Mutations in a minibinder against a COQ10 START domain protein

The target was the coenzyme Q-binding protein COQ10 START domain-containing protein from Saccharomycetales.

Target sequence: MLRTAGRVRSLHLGNVFKQSEQSYTLSKKFDHPQSLVYQLISEVDKYHEFIPYCTDSFVRARDENSQPTTAGLRVGFREFEEEFTCDLQCKKPELVVAKSITHSLFKSLLTEWTVHSLGNEHCKAVLRLEYEFKNELYNQMSSFFATKVANLMFRAFEKRAYELAHSSSENK

Starting binder sequence: FEIFAAAANPIVEKHQRKLQRLIDAGEATEANIKKLLEDLKKDLQKFLDKALRIIDGEITPDEQ

Folding the sequences together gives this model.
């Protein structure tokens, strides 16, 4: 009878209005420093270079520390394209919180990235998703979809981190 | 996360319209809904599998 609670407990928690709201926490350890992984997560204007289906990405506003506070993302699937805006709050090098401004897809969406240093050249990124889709079919697919997408994001960041470490020839 | 959800939205909306037609016709049986969900999951899986191949460098969105 050990702890089996490791990830999601939407059923366990509130029970009040527990229907469509989804909460997921996923994490991955990286063999890269906290600063690099934070950089990849926070540089939203570079997402179109390595995130599938992102056809354009740009920062609309930055704070006093040059961290993004508003970003635009364009996504494309075949001939269907959509653009949306995100508000961000960043605390370099450990926190990126994004909230979607456009509600075409979500009743609510909060994305929280936390990056924890684990020592030299290692860190742990934690992705916390709290959301509710407007579309009930998406909510039915939510656990399947969210888990797969989170793992795709982790893999994309890991591959990008490796590429940057080799091409920049910085201390790594 | 938002990018993948937004890009997949046309797939989900297509199946939502199919579900609405079933409801409007009084044919939203458990069997019909289950079939629709299986088809939706299959389409979403293809979409996600393509994304993985793009990340792994097996294909690119711009080239063959």
């Amino acid at each position: 009878m050990l702890r089996t609670a490791g990830r999601v407990r939407s059923l366990h928690l509130g029970n009040v209005f527990k229907q469509s709201e989804q909460s997921y926490t996923l994490s991955k350890k990286f063999d890269h420093p906290q600063s690099l992984v934070y950089q990849l997560i926070s540089e939203v204007d570079k997402y179109h270079e390595f995130i599938p289906y992102c056809t354009d990405s740009f920062v609309r506003a930055r704070d006093e520390n040059s961290q993004p506070t508003t970003a635009g993302l364009r996504v494309g699937f075949r001939e269907f394209e959509e653009e949306f805006t995100c508000d961000l709050q960043c605390k370099k090098p450990e926190l990126v919180v994004a909230k979607s401004i456009t509600h075409s897809l979500f009743k609510s969406l909060l994305t929280e990235w936390t990056v924890h240093s684990l020592g030299n050249e290692h860190c742990k990124a934690v992705l916390r998703l709290e959301y509710e889709f407007k579309n009930e079919l998406y909510n039915q697919m939510s656990s399947f979809f969210a888990t797969k997408v989170a793992n795709l994001m982790f893999r994309a960041f890991e591959k990008r981190a490796y590429e940057l470490a080799h091409s920049s020839s910085e201390n790594k | 996360f938002e990018i993948f959800a937004a890009a997949a939205n046309p797939i989900v909306e297509k199946h939502q319209r199919k579900l609405q037609r079933l409801i409007d016709a009084g044919e939203a049986t458990e069997a019909n809904i289950k079939k629709l969900l299986e088809d939706l999951k299959k389409d979403l899986q293809k979409f996600l599998d393509k994304a993985l191949r793009i990340i792994d460098g097996e294909i690119t969105p711009d080239e063959q």

All structures and binding effects described here were computed rather than measured, and they could be mistaken.

The first variant changed the binder's F to M at position 1 and L to Q at position 52. Once both were in the sequence, predicted affinity was higher. M1, at the binder's tip, kept the phenylalanine's contacts with the target's F106, L109, L129, Y131, F145, A146 and V149, losing only F133. Q52, in the second helix, touched the target's L152 and R155 just as leucine had. A flexible methionine may have fitted that greasy pocket more easily, but neither mutation was tested alone. This became the parent sequence.

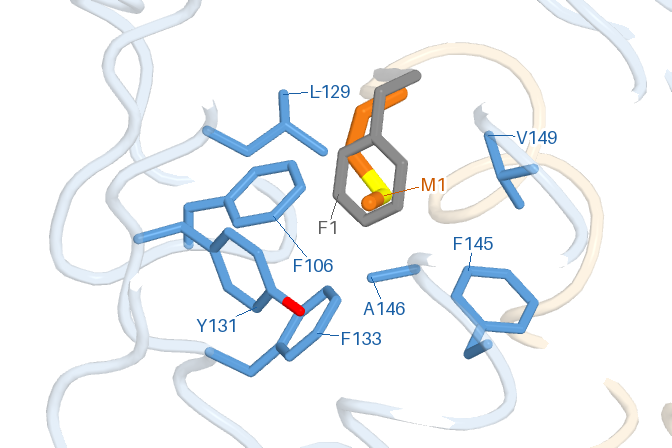
F to M at position 1 among the target's F106, Y131, F133 and F145, with the old side chain gray, the new one orange and target residues blue. Each close-up shows one of several predicted models, with close polar atoms joined by dashes; a bond that most other predictions lack is treated as absent in the text.

The next variant combined I to L at position 3, V to Q at 12, I to V at 23 and I to Y at 33. The binder bearing them was predicted to perform like the parent sequence. In the first helix, L3 held on to the target's I51, C54 and V75 but let go of Y53 and L73. Q12 kept the target's Y138 and lost N135, while V23 and Y33 made little or no contact. The parent sequence stayed.

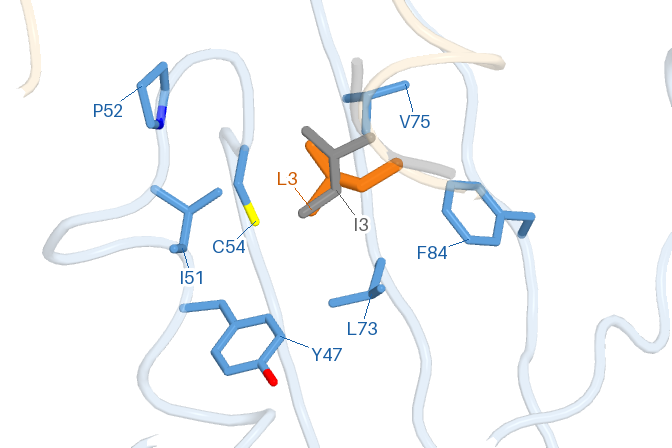
I to L at position 3, near the target's I51, C54, L73 and V75.

A variant with I to T at position 23 was classed by the prediction as affinity-preserving. Neither side chain had steady contact with the target, which probably explained the tolerance for a polar residue. It was not kept.

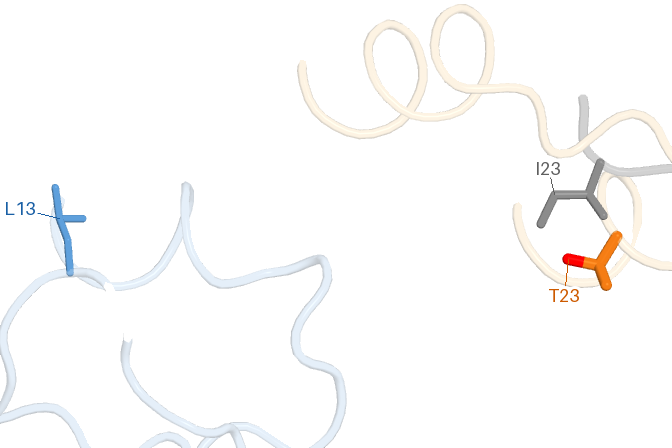
I to T at position 23, with the target's L13.

What M to Y at position 1 and A to E at position 8 produced was much weaker predicted binding. Y1 touched the same target residues as methionine, though its hydroxyl may have been unwelcome in a pocket that had accepted phenylalanine. In the first helix, A8 had only grazed the target's Y138, whereas E8 pressed a charge against Y138 and F145. Either could have been costly, and both were dropped.

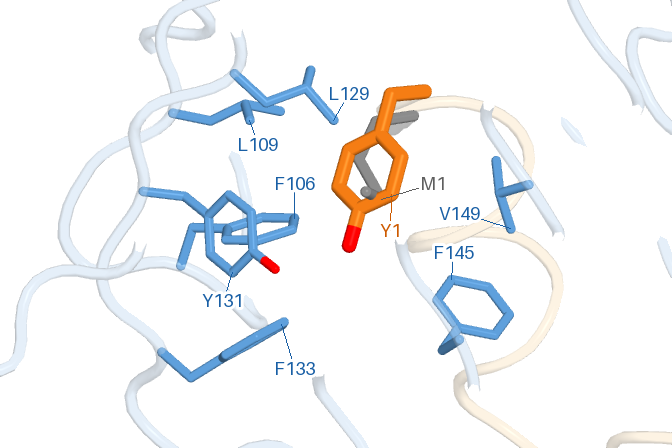
M to Y at position 1, among the target's F106, L109, Y131 and F145.

Changing A to Y at position 8 and A to F at position 51 left the binder far weaker in the prediction. Y8 reached the target's F145, and F51, in the second helix, added L152 to alanine's contacts with P52 and Y53. Meanwhile the binder's F4 lost the target's P52 and Y53, and its A7 lost Y53. Large rings in place of alanines may have pushed the first helix out of position. The pair was discarded.

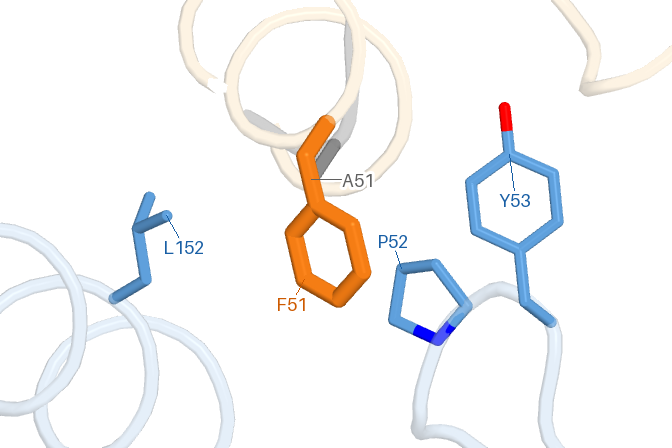
A to F at position 51, beside the target's P52, Y53 and L152.

The model suggested that Q to E at position 52 did not affect recognition of the target. E52 kept glutamine's contacts and formed salt bridges with the target's K148 and R155, while the binder's D56 lost a backbone hydrogen bond to the target's K159. Salt bridges often gain little over contact with water, which may have been the case here. Glutamine stayed.

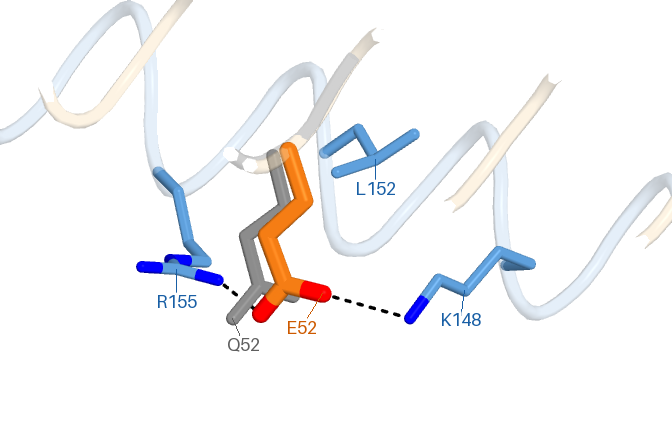
Q to E at position 52, with the target's K148, L152 and R155.

Next came I to M at position 33, K to E at 41, I to A at 54 and D to M at 56, all in the second helix. With these in the sequence, predicted affinity was lower. Position 33 still had no steady contact. E41 lost the target's F144, A54 lost Y53, and M56 gave up both the salt bridge to R155 and the backbone hydrogen bond to K159. Any of these losses could have contributed, and the set was not kept.

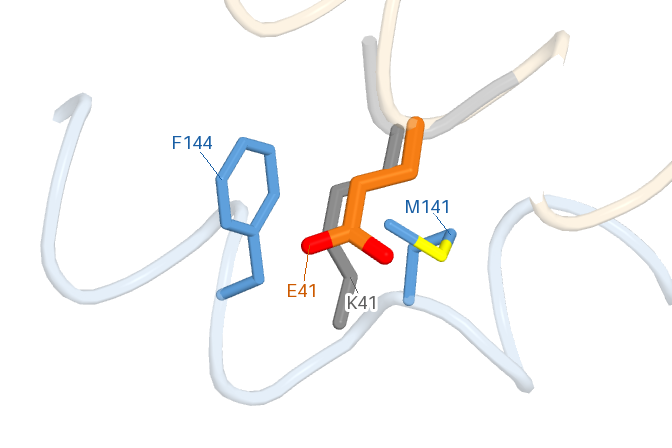
K to E at position 41, beside the target's M141 and F144.

The binder bearing E to K at position 2 and V to I at position 12 was computed to match the parent sequence. K2 still lay against the target's F84 and L109, trading S100 for C86, and I12 kept Y138 but lost N135. The tolerated charge reversal suggested that the aliphatic stem at position 2 mattered more than its tip. Neither was carried forward.

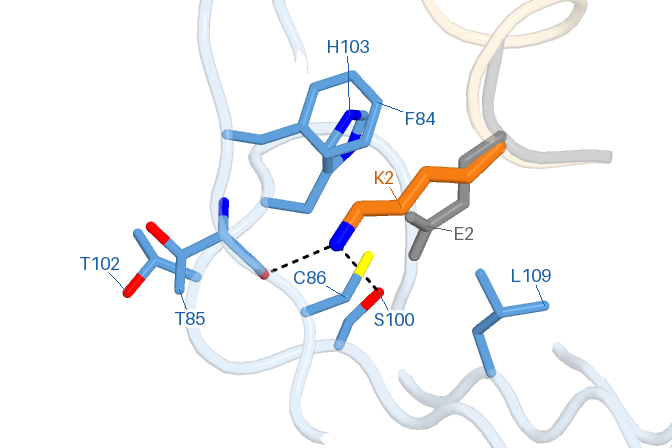
E to K at position 2, near the target's F84, C86, S100 and L109.

A variant with L to F at position 48 was predicted to be affinity-enhancing. From the second helix, leucine had touched the target's F144, F145, K148 and L152, and phenylalanine kept all four while reaching V149. The binder's Q45 also gained a hydrogen bond to the target's K148, although its F47 lost some contacts. The larger ring probably filled this aromatic patch on a target helix more completely. This became the parent sequence.

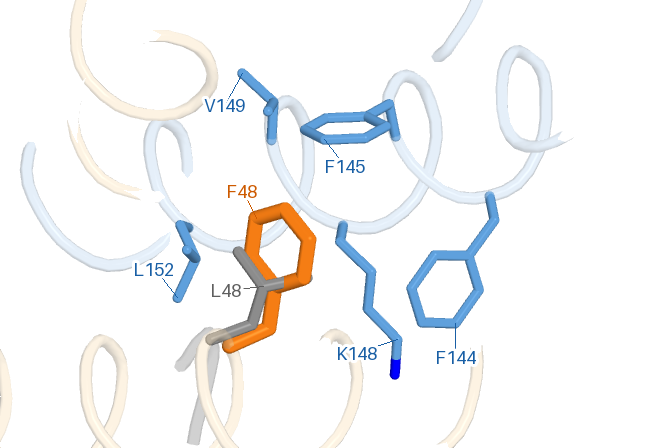
L to F at position 48, against the target's F144, F145, K148, V149 and L152.

Together, I to V at position 33, F to L at both 47 and 48, and Q to E at 64 produced weaker modelled binding. L48 lost the target's F144, and V33 touched L137 instead of L13, V16 and F17. L47 added contact with the target's F77 and a backbone hydrogen bond to Y53, while E64, at the binder's tail, only brushed R78. Undoing the phenylalanine at 48 was a likely cause, though the others may have contributed. The parent sequence stayed.

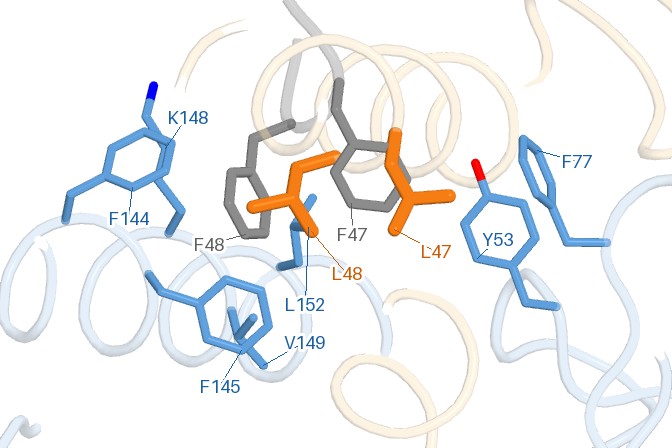
F to L at positions 47 and 48, with the target's Y53, F77, F144 and F145.

Changing H to Y at position 15 and A to S at position 51 left an equally good binder in the prediction. Y15, in the first helix, hardly reached the target's L137, just like histidine. Alanine had touched only the target's L152 in this parent sequence, and S51 added packing and a hydrogen bond with Y53. The pair was not adopted.

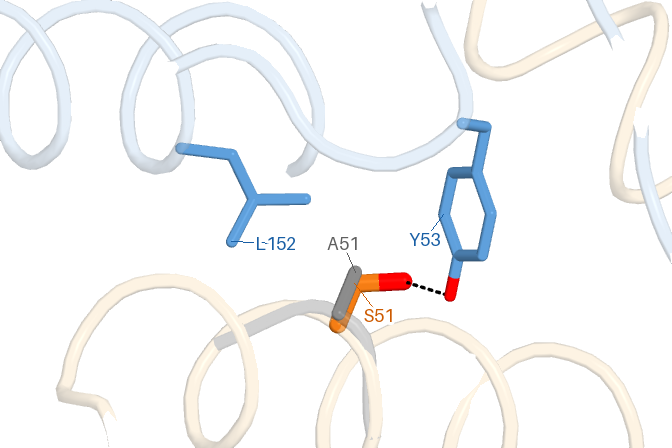
A to S at position 51, with the target's Y53 and L152.

The model suggested that L to F at position 36 with L to A at position 44 greatly hindered recognition of the target. Both residues at 36 only skimmed the target's L137. L44, midway along the second helix, had rested on the target's M141, F144 and F145, and alanine reached only F144. A gap in that hydrophobic patch was the likelier explanation, though it was not isolated. Both were dropped.

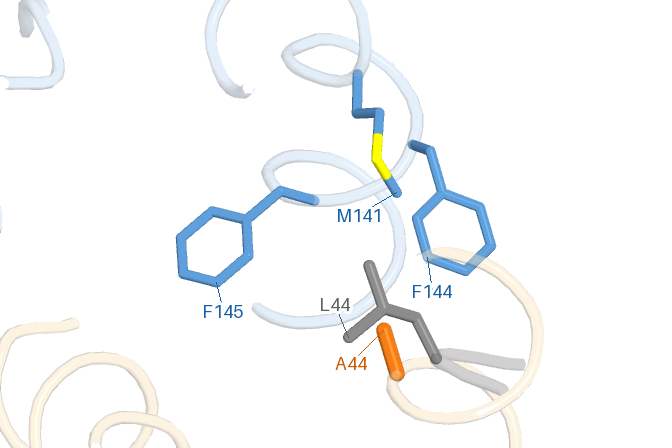
L to A at position 44, facing the target's M141, F144 and F145.

Once F to M at position 4 was in the sequence, expected affinity was lower. From the first helix, F4 had spanned the target's I51, P52 and Y53 on a loop and V149, L152 and M153 on a helix. Methionine lost I51, L152 and M153, suggesting that a broad ring was needed to bridge the two surfaces. Phenylalanine stayed.

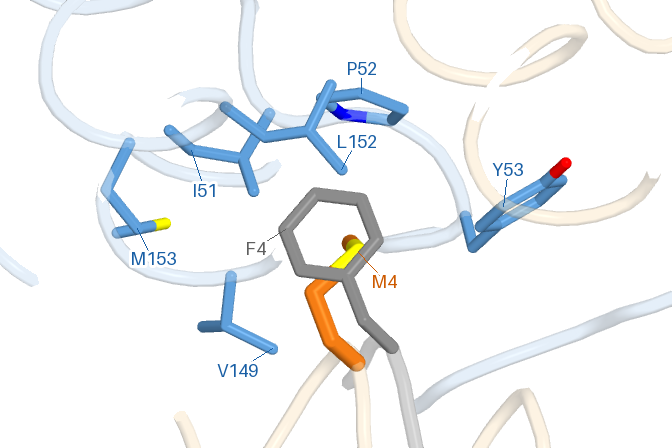
F to M at position 4, among the target's I51, P52, Y53, V149, L152 and M153.

The binder bearing only A to S at position 51 was predicted to perform like the parent sequence. Serine again added a hydrogen bond to the target's Y53, perhaps just repaying the cost of taking its hydroxyl out of water. It was not kept.

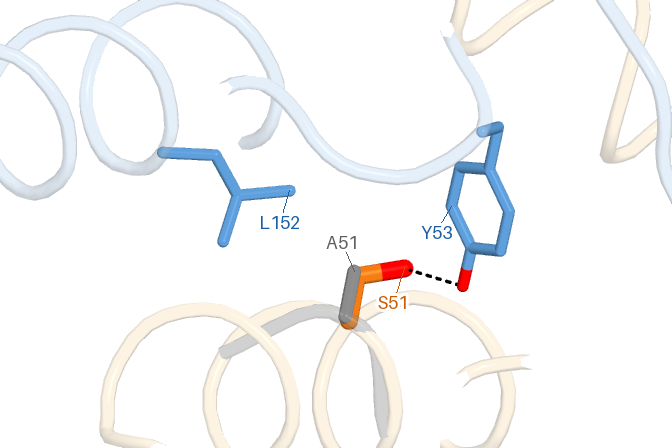
A to S at position 51, beside the target's Y53 and L152.

A variant with Q to N at position 16, L to E at 44, K to E at 50 and Q to M at 64 was predicted to be strongly affinity-lowering. N16 exchanged packing on the target's L137 for a hydrogen bond to N135, E50 formed a salt bridge with R78, and M64 made no steady contact. E44 all but lost the target's M141, F144 and F145. As with alanine there, losing leucine's hydrophobic packing was the probable cause. The set was discarded.

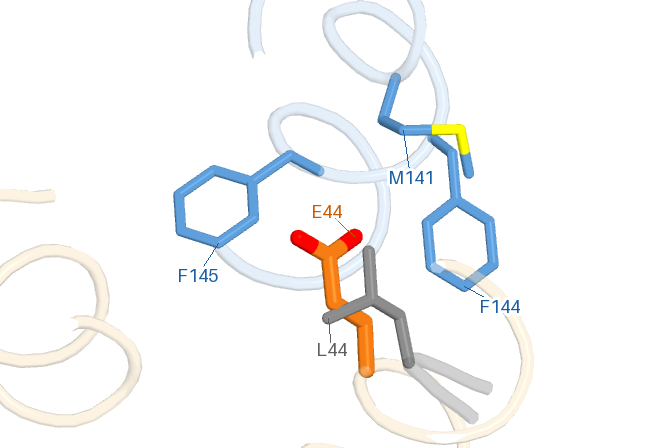
L to E at position 44, near the target's M141, F144 and F145.

On its own, H to Y at position 15 produced unaltered predicted binding. Both rings only grazed the target's L137, so there was probably little to gain or lose. The parent sequence stayed.

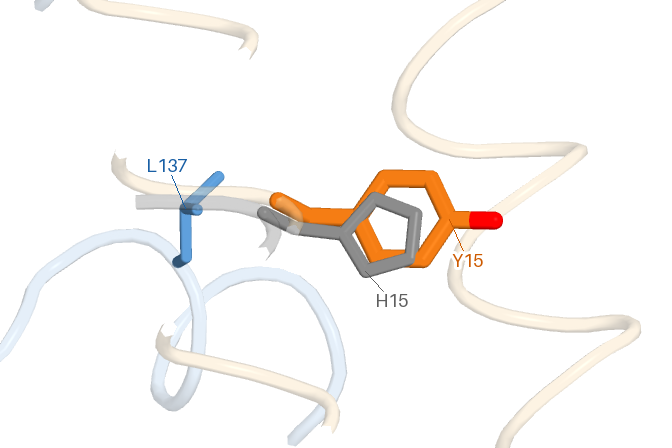
H to Y at position 15, with the target's L137.

Combining V to L at position 12, H to Y at 15, A to S at 51 and I to V at 54 left a stronger binder in the prediction. Valine at 12 had touched only the target's Y138, whereas L12 also reached F145 and made a backbone hydrogen bond to Y138. V54 kept the target's P52 but lost Y53, and Y15 and S51 behaved as before. Since those two had been neutral alone and together, the gain probably involved L12, V54 or the combination. All four were carried forward.

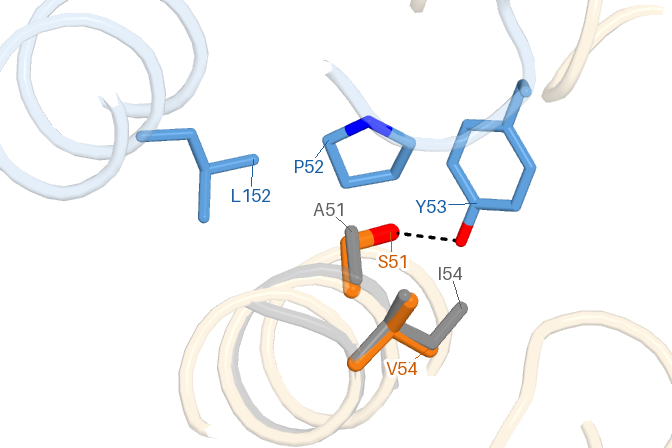
A to S at position 51 and I to V at position 54, with the target's P52, Y53 and L152.

That variant was the best overall, with a confidently modelled interface and far better predicted binding than the starting design. It carried M1, L12, Y15, F48, S51, Q52 and V54.

Final binder sequence: MEIFAAAANPILEKYQRKLQRLIDAGEATEANIKKLLEDLKKDLQKFFDKSQRVIDGEITPDEQ

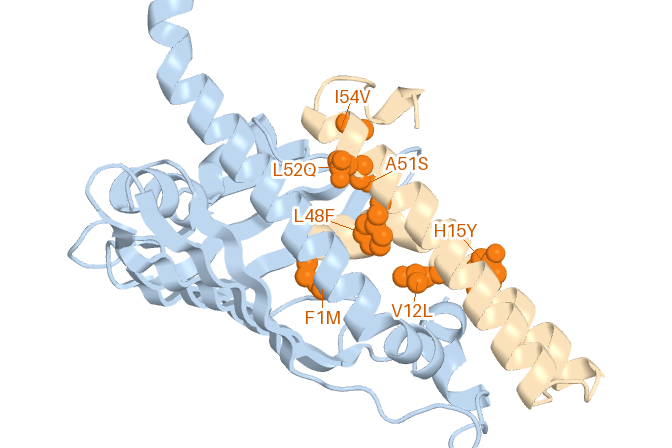
The final complex, with the target pale blue, the binder pale orange and the side chains that differ from the start as orange spheres.

For this target, the predictions favored well-fitted hydrophobic side chains. The clearest cases were the binder's F4, bridging the target's P52 loop and L152 helix, and its F48, lying against the target's F144, F145 and V149. With less certainty, they favored leucine at binder position 44 against the target's M141, methionine at 1 in the pocket around F106 and Y131, and leucine at 12 beside Y138. Small residues suited binder positions 8 and 51, and D56 seemed worth keeping opposite the target's R155. Positions 2, 15, 23 and 52 tolerated change, and an added salt bridge or hydrogen bond alone brought no predicted gain. The predictions argued against methionine at 4 and, from combined mutations only, against tyrosine at 1, bulk or charge at 8, a ring at 51, and a small or charged residue at 44.